Fitting a helical minibinder to a bacterial TIR domain

A binder at this site must cover exposed hydrophobic side chains while accommodating the charged residues and loop backbone around them. Burying nonpolar surface is generally favorable, but polar groups stripped of water need new partners. The target is a TIR domain-containing protein from Pseudomonadaceae, and the binder has 66 residues. All structures and binding outcomes here were predicted, not measured.

Target sequence: MPRNITRDELKIISAQSTRSQHMFKANASVQNMTFLSHSSKDKDLVMGAMEIIANHGGLPYIDEVDPEMPRHTSEETADLLKQRINQCNRFILLTSENSKESRWVPWELGVADGSKGPAKIAVFAASTIRDVDSWSSWEYMGLYPRITWGQLQGYPNEMWMVYWPKANNAVPLEKWLRGY

Starting binder: MKKDEEFRRARLKKLRKKFRKLLREYEKAPDGSDEVKEKLAEEYVEVQYELLALMLEADEEEEEEE

The predicted pose of the binder on its target:
Amino acid sequence: MPRNITRDELKIISAQSTRSQHMFKANASVQNMTFLSHSSKDKDLVMGAMEIIANHGGLPYIDEVDPEMPRHTSEETADLLKQRINQCNRFILLTSENSKESRWVPWELGVADGSKGPAKIAVFAASTIRDVDSWSSWEYMGLYPRITWGQLQGYPNEMWMVYWPKANNAVPLEKWLRGY
Amino acid sequence: MKKDEEFRRARLKKLRKKFRKLLREYEKAPDGSDEVKEKLAEEYVEVQYELLALMLEADEEEEEEE
């Protein structure tokens, strides 16, 4: 029932950058710094993901734009990464079929899991196919809930949600980002 | 064009410096200062969006030159 967003849909959201300038008026509660991890191969999707997070109560942090974050693993990079993840109350991995081969992302995910536990981590998967639930080649991704679009029982309109496939349970994305 | 690239580089440097300053101010703001944090966060997100847009434009121009 819930589905991944497509790459094309997320690109459309990214291209509507004018809407990002209004994000904070709707989501003024700012205790929800959200680590948004992504591969450089998904840079064209990041602005749309940022807009969705900001419109749902999160304050996105993008490690790629942080000048203090080196591009390669080192002891100093690892310590700063741990510090940034600990400063955020949620961790989101933005990924796609074109970026699943990144080696840095599994390590960041492991650090986040060790610091926050799996309930505070979500996978934001952008697909070329609307209904791609077969992420079996990414078995560690099945340990975490997914950010999905669809109908949630009790709500009249389609919406963004955090979905746990094994439990078949979901919560609105805004409730999850704000700390539920 | 070389002038466009130089302009983009200068803008990136200014925005990265601003991003670092905003992040430090946000981290230092007291927890009970919601109004201060909201103002910093609004500017912080705007700076992040502009940084990503400029970085994406630079990548697209490199692809077009080939």

In the starting model, the binder's second helix ran across the target's F24, M47, M50, L59 and V65, while its first helix reached M33, P67 and E68. Each design changed the binder residues of the best design so far and was compared with it.

The first design made the change L52→A in the second helix, where leucine touched the target's V46, M47 and V65. By the model, it was about as likely to bind, and the starting design stayed. Alanine traded those neighbors for the target's M50, and contacts shifted elsewhere too, suggesting that the interface could adjust to a smaller side chain.

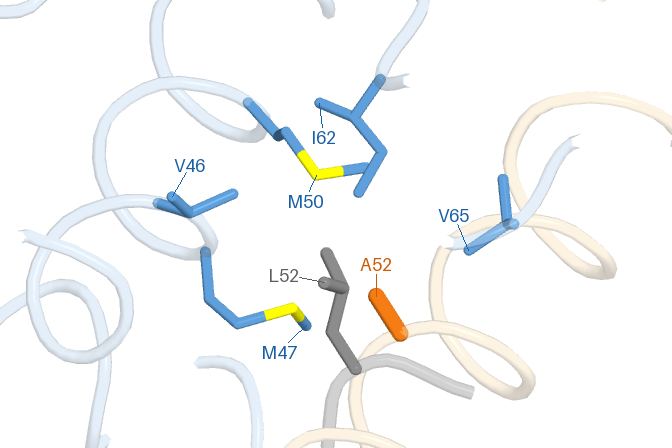
L52→A near the target's V46, M47, M50, I62 and V65, with the old side chain gray, the new one orange and target residues blue. Here and below, any dashes link polar atoms that lie close in one sampled model; the discussion ignores those that don't recur across predictions.

Next came E42→D, shortening a second-helix glutamate that only grazed the target's F24. The prediction held level, and the change was dropped. Aspartate kept both the charge and the marginal contact, so probably little was at stake.

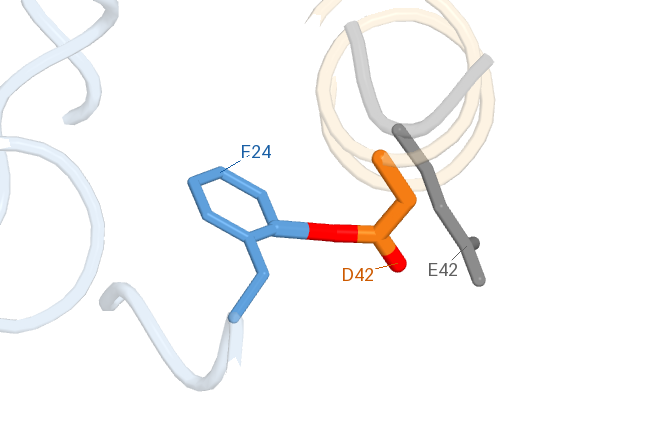
E42→D beside the target's F24.

The third design combined V45→A and D59→L in the second helix. Valine had rested against the target's M23 and F24, and aspartate had formed a salt bridge with its K43. The pair was a predicted loss and was discarded. The model could not place this binder reliably. Less nonpolar cover, a missing charge pair or both could have been responsible.

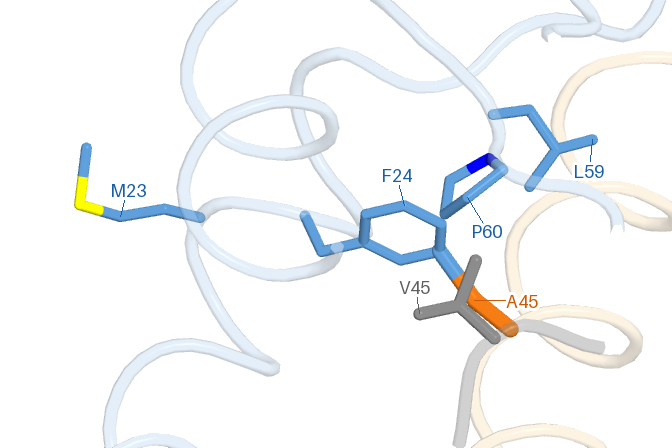
V45→A with the target's M23, F24, L59 and P60.

In the first helix, R20→K replaced an arginine lying against the target's P67. Binding looked no more or less likely by the model, so arginine stayed. Lysine formed a salt bridge with the target's E68 instead, showing that a new charge pair need not improve a design.

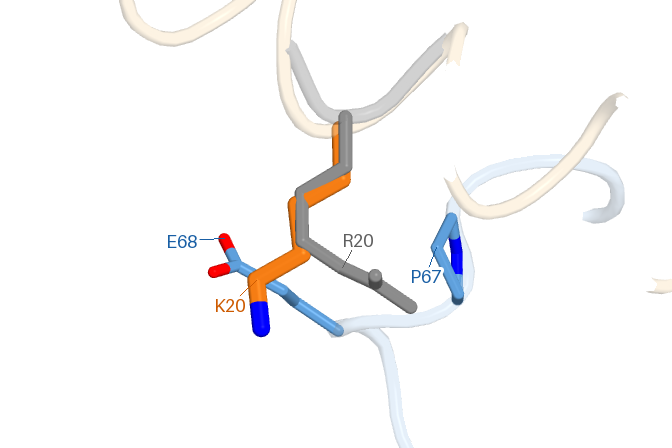
R20→K near the target's P67 and E68.

A53→V enlarged a second-helix alanine that touched the target's M47. The predicted result was essentially unchanged, and alanine was retained. Valine only brushed M47, so its extra bulk apparently found little to cover.

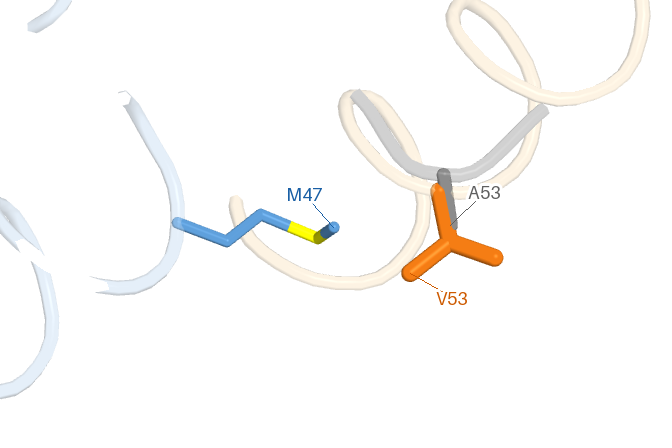
A53→V beside the target's M47.

V45→F put an aromatic ring in place of the valine that met the target's M23 and F24. This design was more likely to bind, by the model, and became the best design so far. Phenylalanine gave up M23 but kept F24 and reached the target's M50, E51, A54 and P60. It probably filled a largely nonpolar hollow that valine could not span, and the gain came despite a lost salt bridge between the binder's R24 and the target's E68.

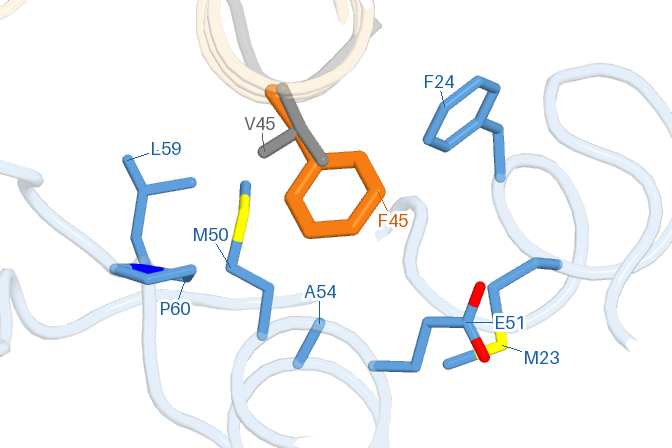
V45→F among the target's M23, F24, M50, E51, A54, L59 and P60.

With F45 in place, E38→N altered a second-helix glutamate that hardly reached the target's A28. The result was a predicted gain, and the change was carried forward. Asparagine lay against the target's F24 and hydrogen-bonded to the backbone of its K25 and A28. A short, neutral amide can both donate and accept hydrogen bonds, which may suit this loop better than a carboxylate.

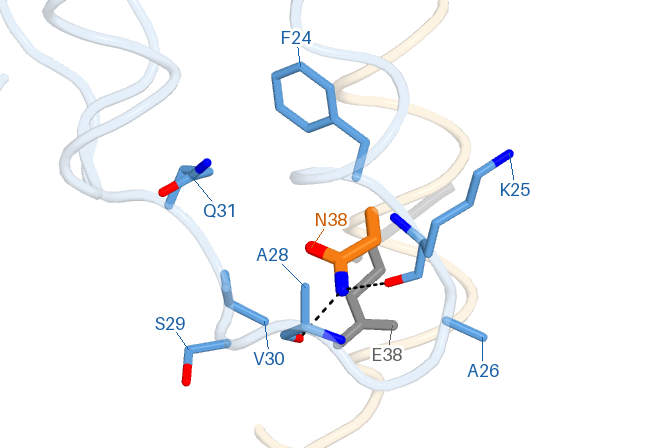
E38→N beside the target's F24, K25, A26, A28, S29, V30 and Q31.

R16→Y replaced a first-helix arginine that touched the target's P67 and sat near its like-charged R71. By the model, the design was less likely to bind, so it was set aside. Tyrosine still touched P67 and removed the potential repulsion, leaving no obvious local explanation. Contacts with the target's F24, V30 and K43 disappeared elsewhere, perhaps reflecting a shifted pose.

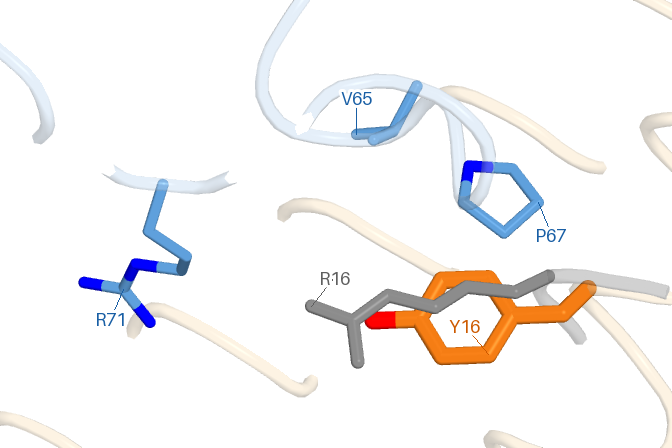
R16→Y near the target's V65, P67 and R71.

The ninth design paired Y44→F with D59→E, both in the second helix. Tyrosine had leaned on the target's L59, while aspartate paired with its K43. Together they gave a predicted gain and made the new best design so far. Phenylalanine kept the L59 contact without a hydroxyl to accommodate. The longer glutamate kept the salt bridge and also lay along K43, though close to the target's like-charged E64. The binder's E42 also gained a salt bridge with the target's K25. Neither change was tested alone, so the credit cannot be divided.

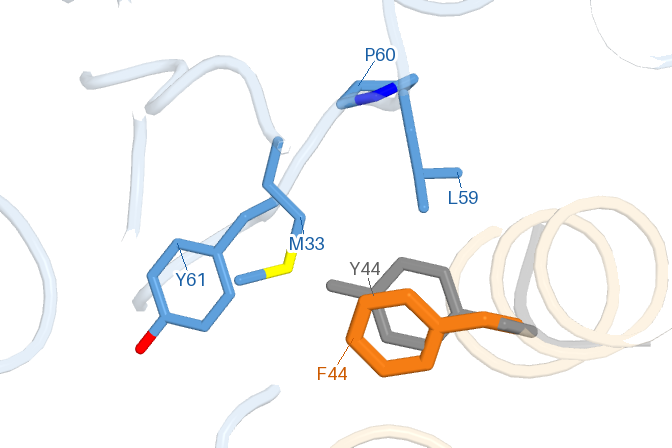
Y44→F with the target's M33, L59, P60 and Y61.

R16→Y then returned alongside E42→K. Arginine had touched the target's P67, and glutamate had met its F24 and formed the salt bridge with K25. The model judged binding about equally likely, and neither change was kept. Tyrosine held P67, while lysine held F24 but lost K25. The earlier cost of tyrosine thus seemed to depend on the surrounding sequence.

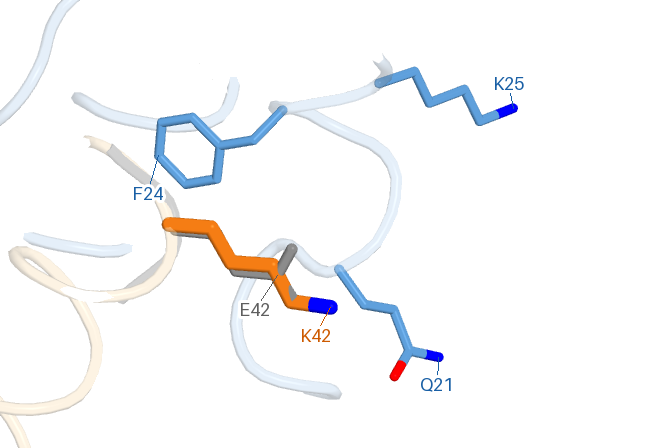
E42→K near the target's Q21, F24 and K25.

E42→K was next made alone, replacing the same glutamate against the target's F24 and K25. There was neither a predicted gain nor a loss, and glutamate stayed. Lysine again touched only F24, while the binder's N38 regained backbone hydrogen bonds to the target's K25 and A28. The salt bridge appeared dispensable, or those bonds offset its loss.

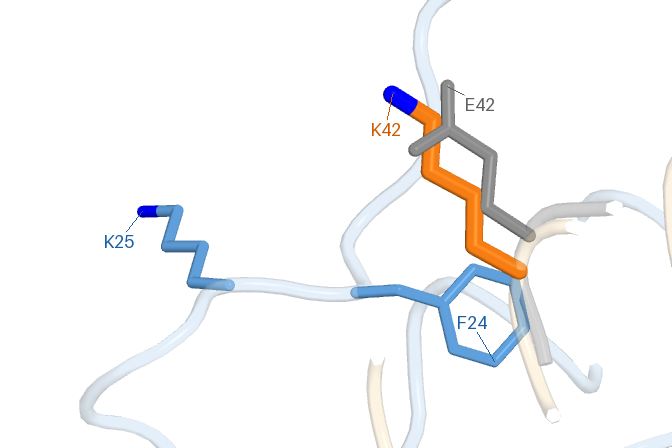
E42→K beside the target's F24 and K25.

F45→V restored the original residue where the ring now contacted the target's R19, H22, F24, M50, E51, A54 and P60. This brought a predicted loss, so phenylalanine remained. Valine reached only F24 and P60. Comparisons in both directions, in different backgrounds, now supported the idea that this hollow favors a large nonpolar side chain.

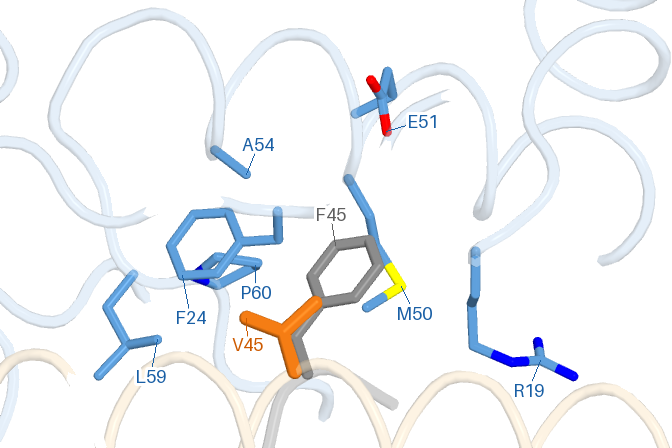
F45→V among the target's R19, F24, M50, E51, A54, L59 and P60.

L52→E introduced a charge where leucine nestled among the target's K43, V46, M47, I62 and V65. The design was far less likely to bind, by the model, and was rejected. No dependable bound arrangement emerged. Since alanine had been tolerated earlier, the likely problem was burying a carboxylate among mostly nonpolar neighbors, more than losing leucine itself.

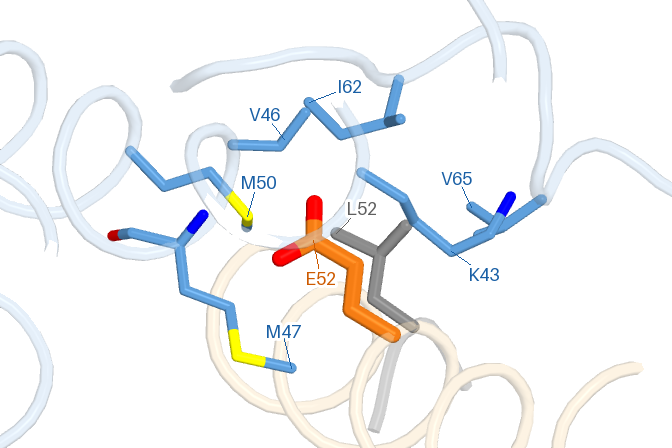
L52→E laid onto the earlier design's pose, with the target's K43, V46, M47, M50, I62 and V65.

E46→R reversed the charge of a second-helix glutamate that formed a salt bridge with the target's R19. The predicted chance of binding stayed about the same, and the change was not adopted. Arginine made no consistent target contact. It could probably turn toward water, and the original pair may have contributed little.

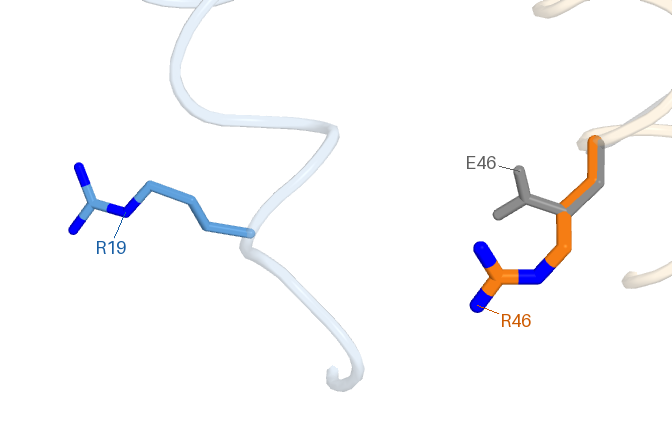
E46→R near the target's R19.

Another design joined E27→F in the first helix with L52→Y in the second. Glutamate had touched the target's Q87, and leucine its K43, V46, M47, I62 and V65. By the model this was a draw, so both were left behind. Phenylalanine kept Q87 and added the target's M33. Tyrosine retained leucine's nonpolar neighbors and hydrogen-bonded to the target's H38 and E64. Its ring apparently suited the patch while its hydroxyl found partners, although opposing effects of the two changes could have canceled.

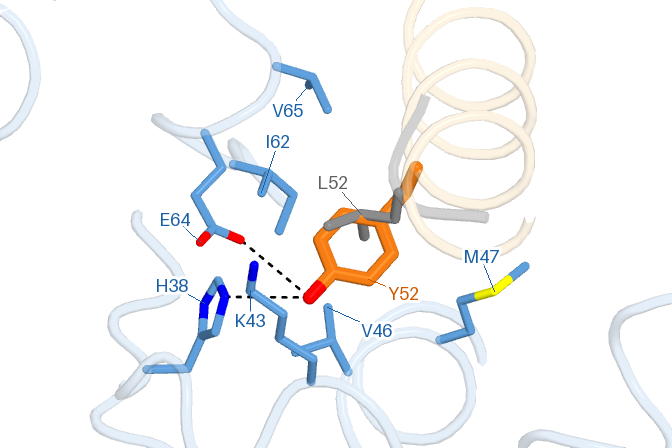
L52→Y among the target's H38, K43, V46, M47, I62, E64 and V65.

L54→V shortened a second-helix leucine that had no persistent contact with the target. The prediction showed no clear change, and leucine stayed. Valine likewise made no lasting contact, as expected for a position outside the interface.

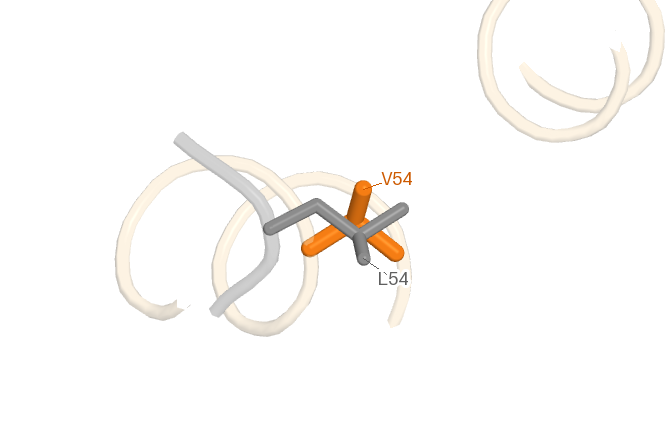
L54→V, with no target residue close enough to be drawn.

The best design overall was the ninth, carrying E38→N, Y44→F, V45→F and D59→E. By the model, it was far more likely to bind than the starting design, and its interface was predicted with confidence.

Final binder: MKKDEEFRRARLKKLRKKFRKLLREYEKAPDGSDEVKNKLAEEFFEVQYELLALMLEAEEEEEEEE

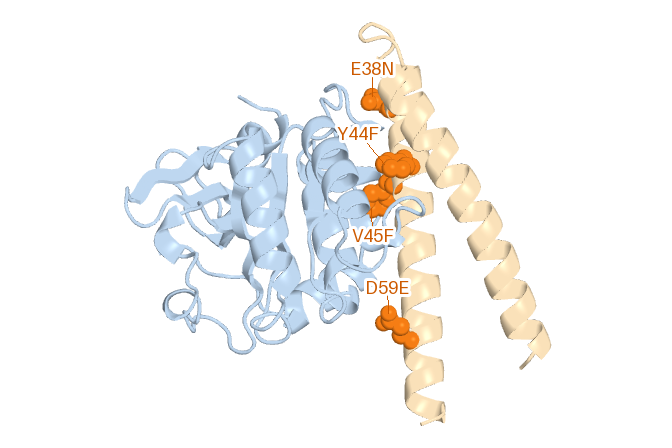
The final complex, with the target pale blue, the binder pale orange and side chains that differ from the start as orange spheres.

Against this target, the predictions favor a nonpolar core along the binder's second helix. The clearest preference is for phenylalanine over valine at binder position 45, facing the target's F24, M50, A54 and P60. Position 52 suits an uncharged side chain against the target's V46, M47 and V65: leucine served, with alanine and tyrosine tolerated in the designs tried. Asparagine is favored at 38 beside the target's F24 loop, although its backbone hydrogen bonds came and went. F44 against the target's L59 and E59 beside its K43 are supported only as a pair.

The binder's F19, Y26, Q48 and Y49 also lined the modelled interface, but were never varied. The predictions argue against glutamate at 52, shrinking 45, and combining alanine at 45 with leucine at 59, while tyrosine at 16 offered no benefit. Salt bridges from binder positions 20, 42 and 46 came or went with little predicted effect, so filling the hollow and keeping charge out of the nonpolar patch appear to deserve priority.